The target was an HTH LytTR-type domain-containing protein from Arcticibacterium luteifluviistationis, possibly just one domain of it. Its binding site centred on an exposed strand, flanked by loops and a largely hydrophobic patch.

Target sequence: MKILNQPKFLNQTEPSMISHLQASSNYTVLTMKNGKKLISAYHLKTFEILFSDEDFIRINRANLVNSSFIKRTVLSDHGIYIQLKNKEEILIPRRRKAMLQEKYPNLFTTSQTTL

Starting nanobody: QVQLVESGGGLVQAGDSLRLSCAASGRILSHYIMAWFRQAPGKEREFVAAIVWGGDGAYYADSVRGRFTISKDNAKNTVNLRMNSLKSEDTAIYYCAAVSNGFLDTNDPLDSVDYWGQGTQVTVSS

Predicted structure:
């Protein structure tokens, strides 16, 4: 499906190549699975809409994550977070836990407790 | 079609500050990324800093982070680079650049650029 006014770059990039996207002020940083980074002038919401039929999960206000790149969910003294395959950690806000657990129950069935 | 003209280069002492300006002619759309690159003698052109035209989000090369500040003035159609705490290794020709598709590959940034300025020389003496 082709979305009107989508960036030219996205016509040449498969969503499966992306590990996660992070909002930064007025731009988005796309991190590829091979570690390369792209800076995009488009807002994170644009990508959330474009990838709505893909296996991406909006973890919090600033992070959209390819579920295939999630290693585990971790419960710690500092809260609950997602650990990515590159060991980057993304906080699950308390207000989003219930919705994420309902929509993506498998995200929480293999969680790991650490200190 | 975009044309870019840099100004503000010159000779300064290590530790000094300098401000570069890039005047753009033509239409700069909100999704453009405006950037500064530099090329030292005998080296390849390298990325310095970038800013989204429709916002104020900025991205910096590690070698200049904390010392350089990129900014823009949409009303004047200009992009600026304030360079503080200059070092001899900052000596280079500085180029203004535009990335019109709104995507900058940080590992191969030269391929992202559609429009280049002519450059302005910055020389930092010890």
């Amino acid at each position: 499906m082709k979305i009107l006014n989508q960036p030219k770059f996205l016509n040449q990039t498969e969503p499966s190549m992306i590990s996660h996207l992070q909002a930064s002020s007025n731009y988005t940083v796309l991190t590829m699975k091979n570690g390369k980074k792209l800076i995009s002038a488009y807002h994170l919401k644009t990508f959330e809409i474009l990838f709505s039929d893909e296996d991406f999960i909006r973890i919090n206000r600033a992070n959209l994550v390819n579920s295939s790149f999630i290693k585990r969910t971790v419960l710690s003294d500092h809260g609950i977070y997602i650990q990515l395959k590159n060991k980057e950690e993304i906080l699950i806000p308390r207000r989003r836990k219930a919705m994420l657990q309902e929509k993506y129950p498998n995200l929480f069935t293999t969680s790991q407790t650490t200190l | 079609q975009v044309q870019l003209v840099e100004s503000g280069g010159g000779l300064v002492q290590a530790g000094d500050s300098l401000r570069l300006s890039c005047a753009a002619s033509g239409r700069i759309l909100s999704h453009y990324i405006m950037a500064w690159f530099r090329q030292a003698p005998g080296k390849e052109r390298e990325f310095v800093a970038a800013i989204v035209w429709g916002g104020d989000g900025a991205y910096y090369a590690d070698s200049v982070r904390g010392r350089f500040t990129i900014s823009k003035d949409n009303a004047k159609n200009t992009v600026n680079l304030r360079m503080n705490s200059l070092k001899s290794e900052d000596t280079a020709i500085y180029y203004c650049a535009a990335v019109s598709n709104g995507f900058l590959d940080t590992n191969d940034p030269l391929d992202s650029v559609d429009y280049w300025g002519q450059g302005t020389q910055v020389t930092v003496s010890s």

Residues are numbered sequentially along each chain, not by an antibody scheme. The nanobody's CDR3 loop paired its backbone with target Lys37, Ile39 and Ala41, while its Phe103 rested against the patch. All structures and binding outcomes here were predictions, with no experimental measurements behind them.

## Mutant 1: Gly102Leu

Gly102Leu in CDR3 was predicted to destabilize the complex greatly. Glycine had shared a backbone hydrogen bond with target Ala41, whereas the leucine mutant could not be placed reliably. There may have been no room for a side chain.

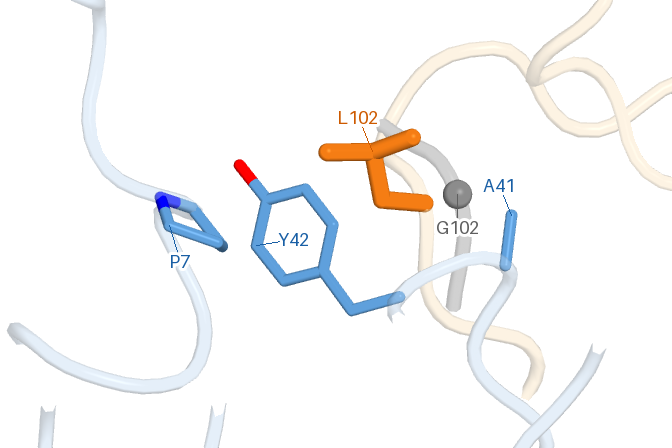
Gly102Leu near target Pro7, Ala41 and Tyr42, with the old side chain gray, the new one orange and target residues blue. In every panel, a dashed line is a polar contact in that particular model; a bond that most other predictions lack is treated as absent in the text.

## Mutant 2: Gly102Lys

With Gly102Lys, predicted binding was weaker than in the starting design, again without a trustworthy bound structure. Since both hydrophobic and charged replacements lost ground, the bond to target Ala41 probably depended on glycine's size or backbone freedom.

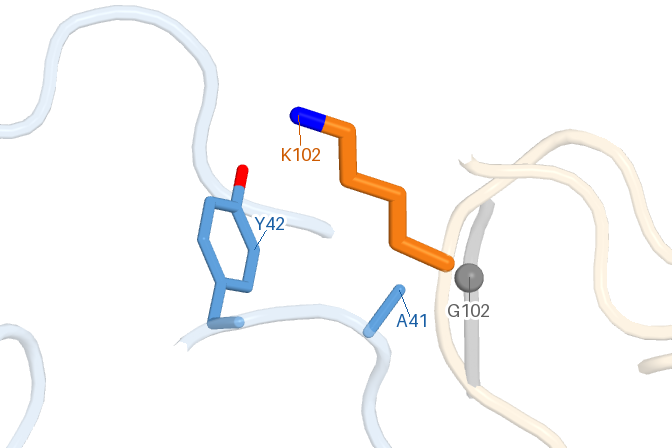
Gly102Lys beside target Ala41 and Tyr42.

## Mutant 3: Asp105Ser

Asp105Ser in CDR3 strengthened the modelled interaction and became the running best. Aspartate had leaned on target Leu38, while serine only grazed it and Lys37. Binder Asp108 also gained a salt bridge to target Lys36. That pairing, or removing a charge from beside leucine, may have helped.

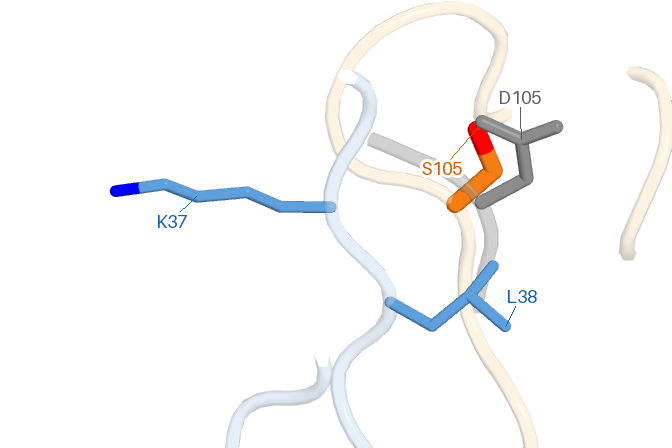
Asp105Ser with target Lys37 and Leu38.

## Mutant 4: Asp56Met, Gly57Asp, Asn107Gln

Asp56Met and Gly57Asp in CDR2, with Asn107Gln in CDR3, left predicted binding about the same and were not kept. The CDR2 pair added hydrogen bonds to target Ser24, Ser25 and Asn26, and glutamine preserved asparagine's contacts. Such bonds may merely have replaced bonds to water.

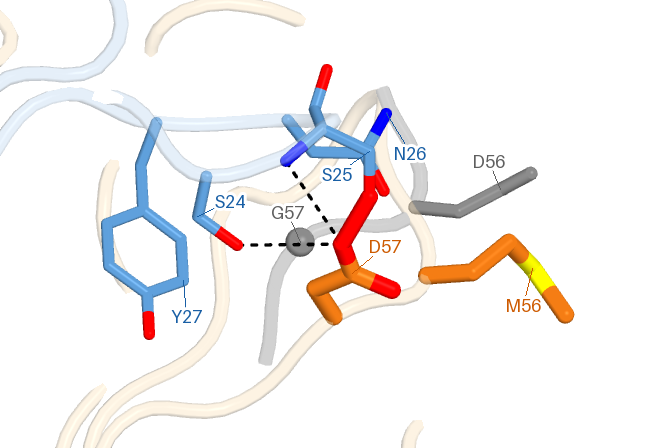
Gly57Asp and Asp56Met with target Ser24, Ser25, Asn26 and Tyr27.

## Mutant 5: Asp56Trp, Gly57Tyr, Ser105Pro

Combining Asp56Trp, Gly57Tyr and Ser105Pro was far inferior by the score. All three old residues had touched the target lightly, and the mutant had no dependable binding arrangement. The rings may have crowded target Asn26, or proline may have distorted CDR3.

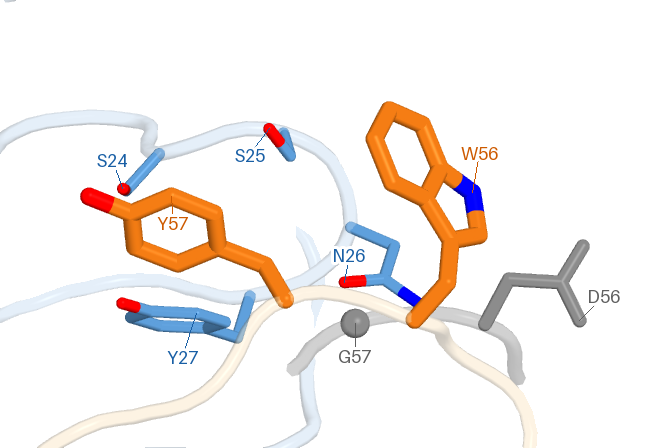
Gly57Tyr and Asp56Trp with target Ser24, Ser25, Asn26 and Tyr27.

## Mutant 6: Thr106Ile, Asp111Leu

The CDR3 replacements Thr106Ile and Asp111Leu were predicted to stabilize the complex, and both were carried forward. Isoleucine gave up threonine's side-chain hydrogen bond to target Lys37 but kept the backbone bond, and plausibly offered target Ile39 a more hydrophobic partner. Neither residue at 111 made lasting contact. Elsewhere, the binder's framework Phe47 settled against target Ile39.

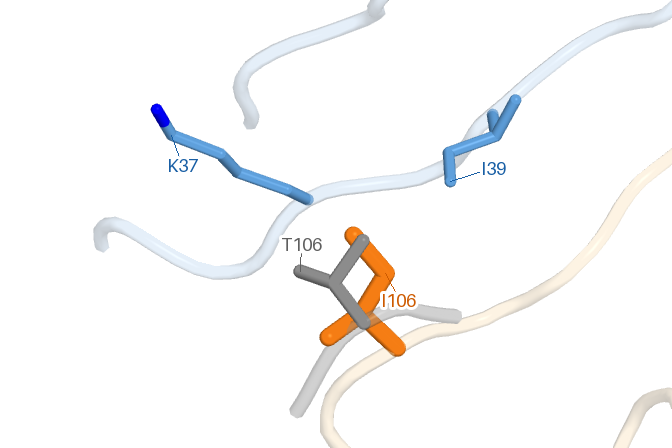
Thr106Ile beside target Lys37 and Ile39.

## Mutant 7: His31Gln, Asp108Asn

The modelled interaction got weaker with His31Gln in CDR1 and Asp108Asn in CDR3. Position 31 brushed target Ala41 and Tyr42 either way. Neutral Asn108, however, lost both the packing and the salt bridge with target Lys36, making it the likelier cause.

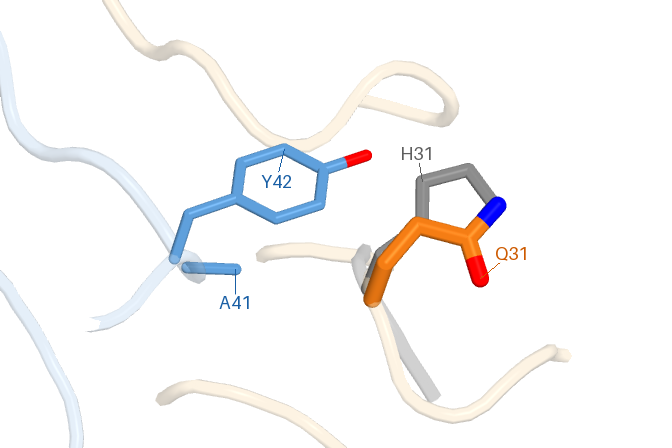
His31Gln near target Ala41 and Tyr42.

## Mutant 8: His31Gln, Ile106Thr, Asp108Asn

Together, His31Gln, Ile106Thr and Asp108Asn made predicted binding much weaker than in the running best. The salt bridge vanished again, and binder residues 106 and 107 lost their hydrogen bonds to target Lys37. Only Ile106Thr distinguished this mutant from the previous one, suggesting that isoleucine helped hold the loop against the strand.

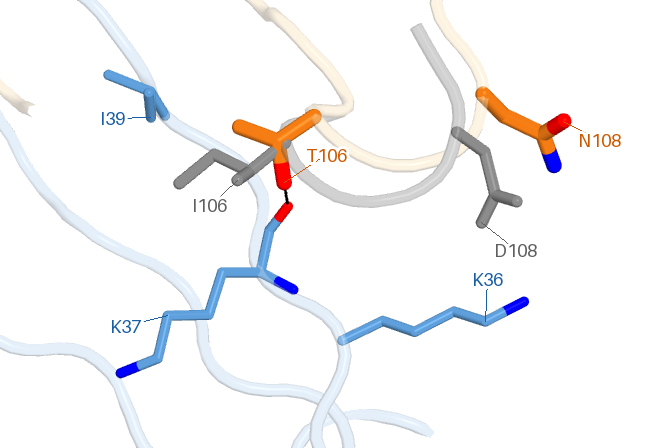
Ile106Thr and Asp108Asn with target Lys36, Lys37 and Ile39.

## Mutant 9: Ser112Thr

Ser112Thr in CDR3 was level by the score and was set aside. Neither residue engaged the target consistently, so the extra methyl group apparently had little to do.

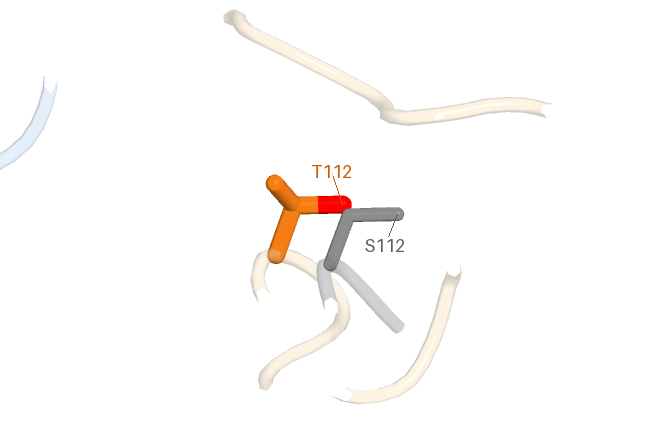
Ser112Thr, with no target residue close enough to draw.

## Mutant 10: Val52Gln, Phe103Leu

Val52Gln in CDR2 and Phe103Leu in CDR3 were predicted to destabilize the complex severely. Phenylalanine had reached target Pro7, Phe9, Leu10, Ser40, Tyr42 and Phe47, but leucine met only Phe9, Leu38 and Ser40. Glutamine added hydrogen bonds to target Tyr27 and Ala41. Losing the broad aromatic ring probably outweighed them, although neither replacement was tested alone.

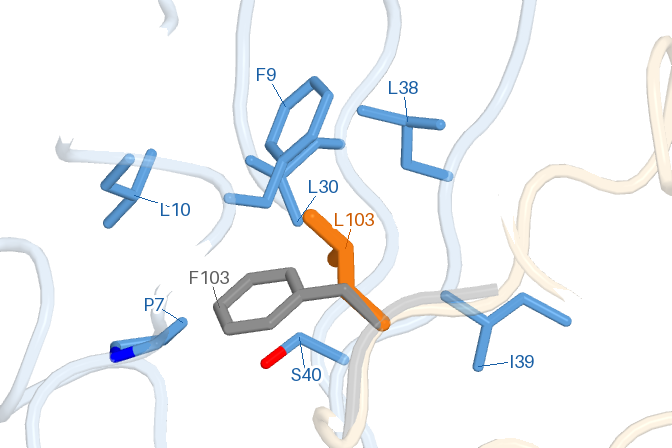
Phe103Leu among target Pro7, Phe9, Leu10, Leu30, Leu38, Ile39 and Ser40.

## Mutant 11: Leu110Glu

Predicted binding hardly moved with Leu110Glu in CDR3, and the running best stood. Neither side chain had a persistent target partner, which may explain why a new charge was tolerated.

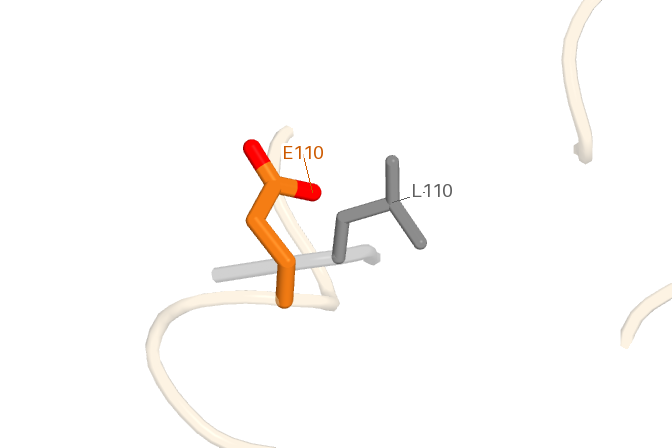
Leu110Glu, with no target residue near enough to show.

## Mutant 12: Val99Ala, Asn101Asp, Ser112Thr

The CDR3 combination of Val99Ala, Asn101Asp and Ser112Thr was superior by the score and became the running best. Where Asn101 had skimmed target Phe9 and Tyr42, aspartate lay against target Pro7 and hydrogen-bonded to the Lys8 backbone. Binder Thr112 grazed target Leu38, while position 99 stayed out of contact. Binder Gly102 also gained a bond to target Ser40. Aspartate, a good hydrogen-bond acceptor, was a plausible contributor, but its effect was not isolated.

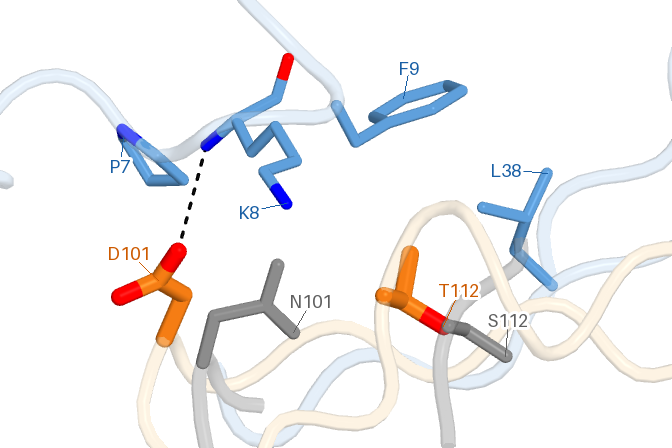
Asn101Asp and Ser112Thr with target Pro7, Lys8, Phe9 and Leu38.

## Mutant 13: Ile106Val, Leu111Asp

Ile106Val with Leu111Asp left the modelled interaction essentially unchanged and was not adopted. Valine, also branched and hydrophobic, preserved isoleucine's contacts with target Lys37 and Ile39. Position 111 lost only a faint touch on target Lys8, suggesting that leucine there mattered little.

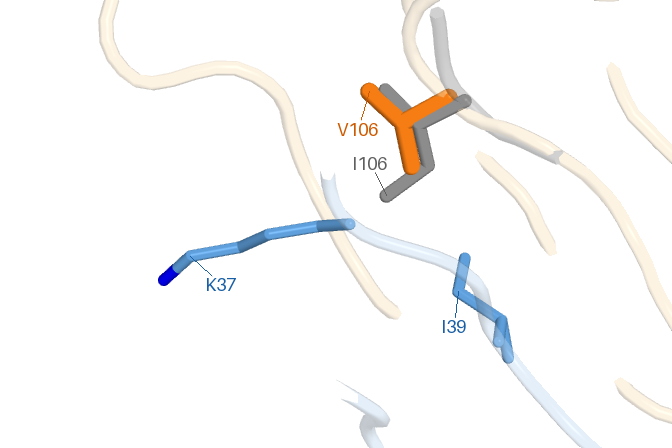
Ile106Val beside target Lys37 and Ile39.

## Mutant 14: Ile33Phe, Gly57Phe

Predicted binding became far weaker with Ile33Phe in CDR1 and Gly57Phe in CDR2. Phe33 kept isoleucine's partners, target Ile39, Ser40 and Ala41, and Phe57 pressed against target Ser24 and Tyr27. However, binder Phe47 lost target Ile39, and binder Ala58 and Tyr59 lost target Tyr27. The larger rings may have pushed their neighbours away.

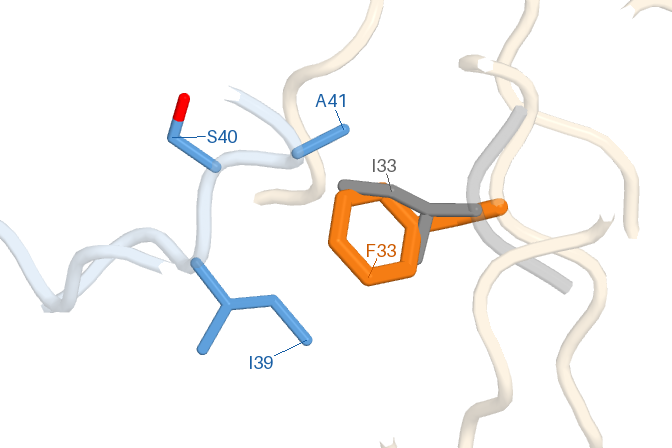
Ile33Phe with target Ile39, Ser40 and Ala41.

## Mutant 15: Leu104Trp

Leu104Trp in CDR3 sharply weakened the modelled interaction. Its backbone bond to target Ile39 survived, but binder Ile33 and Phe47 no longer rested on that residue. Tryptophan's bulk probably disrupted the surrounding hydrophobic cluster.

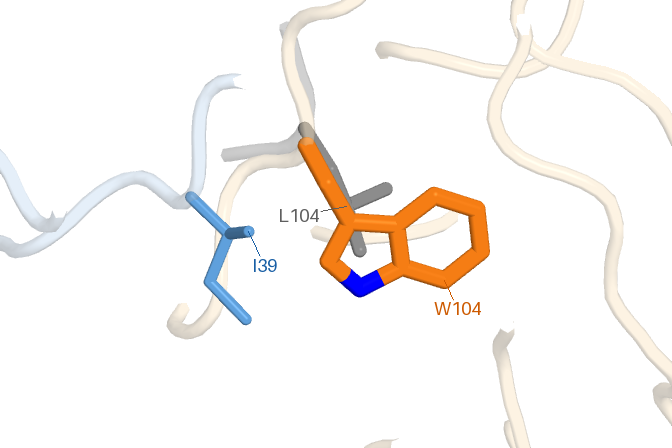
Leu104Trp beside target Ile39.

## Mutant 16: Tyr59Gln

Tyr59Gln in CDR2 was comparable by the score and was not retained. Tyrosine had covered target Tyr27, Val29 and Ile39. Glutamine lost the Val29 contact but added a hydrogen bond to Tyr27, apparently an even trade.

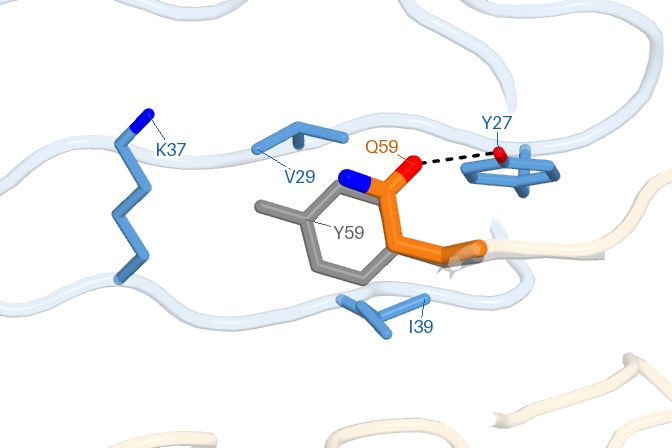
Tyr59Gln with target Tyr27, Val29, Lys37 and Ile39.

## Mutant 17: His31Gln

Alone, His31Gln made no appreciable difference to predicted binding, so histidine stayed. Both residues only brushed target Ala41 and Tyr42. This pointed further to Asp108Asn as the cause of the seventh mutant's decline.

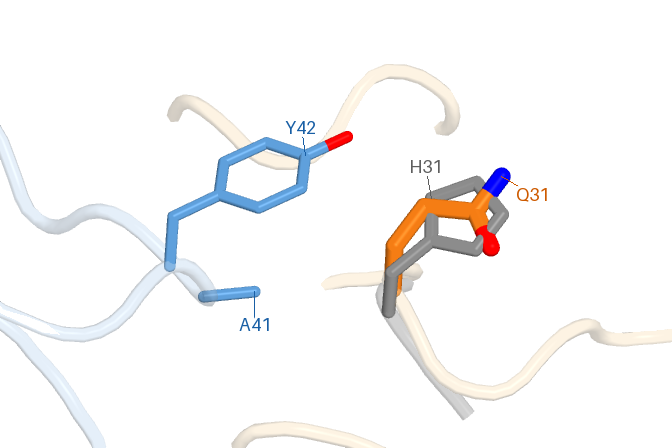
His31Gln beside target Ala41 and Tyr42.

## Mutant 18: Val52Tyr, Phe103Leu, Ile106His

Val52Tyr, Phe103Leu and Ile106His together were predicted to destabilize the complex greatly. The old residues had packed against target Ala41, the Phe9 patch and Ile39, respectively. No reliable bound structure emerged, so contacts could not show which replacement mattered most.

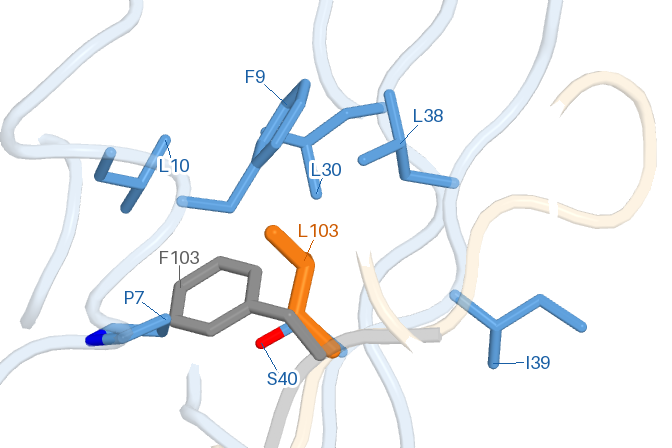
Phe103Leu with target Pro7, Phe9, Leu10, Leu30, Leu38, Ile39 and Ser40.

## The final design and its lessons

The overall best was mutant 12, carrying Val99Ala, Asn101Asp, Asp105Ser, Thr106Ile, Asp111Leu and Ser112Thr. Its interface was modelled with confidence, and its predicted binding was far stronger than at the start.

Final sequence: QVQLVESGGGLVQAGDSLRLSCAASGRILSHYIMAWFRQAPGKEREFVAAIVWGGDGAYYADSVRGRFTISKDNAKNTVNLRMNSLKSEDTAIYYCAAASDGFLSINDPLLTVDYWGQGTQVTVSS

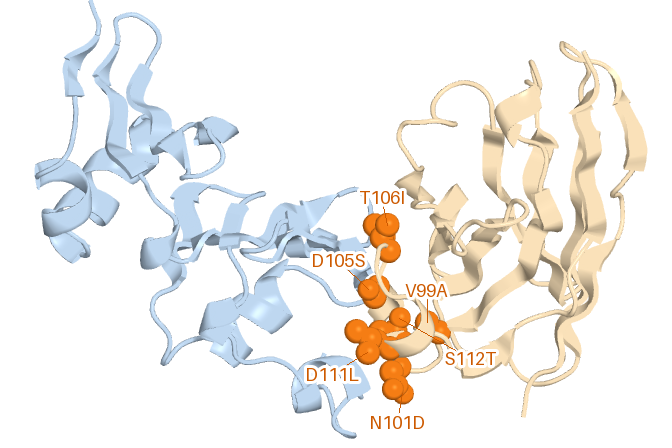
The final complex, with the target pale blue, the binder pale orange and side chains that differ from the start as orange spheres.

The predictions favored a CDR3 whose backbone paired with the target from Lys37 to Ala41. On the binder, that meant glycine at 102, phenylalanine at 103 for the hydrophobic patch, leucine rather than tryptophan at 104, and small, neutral serine at 105. Isoleucine or valine suited 106, a negative charge at 108 matched target Lys36, and aspartate at 101 possibly helped.

Binder Ile33, Phe47 and Tyr59 completed the packing around target Ile39, with glutamine tolerated at 59. The predictions argued against adding a large side chain at 102, shrinking 103, neutralizing 108 or crowding the interface with new aromatic rings, though several of these warnings rested on combined replacements.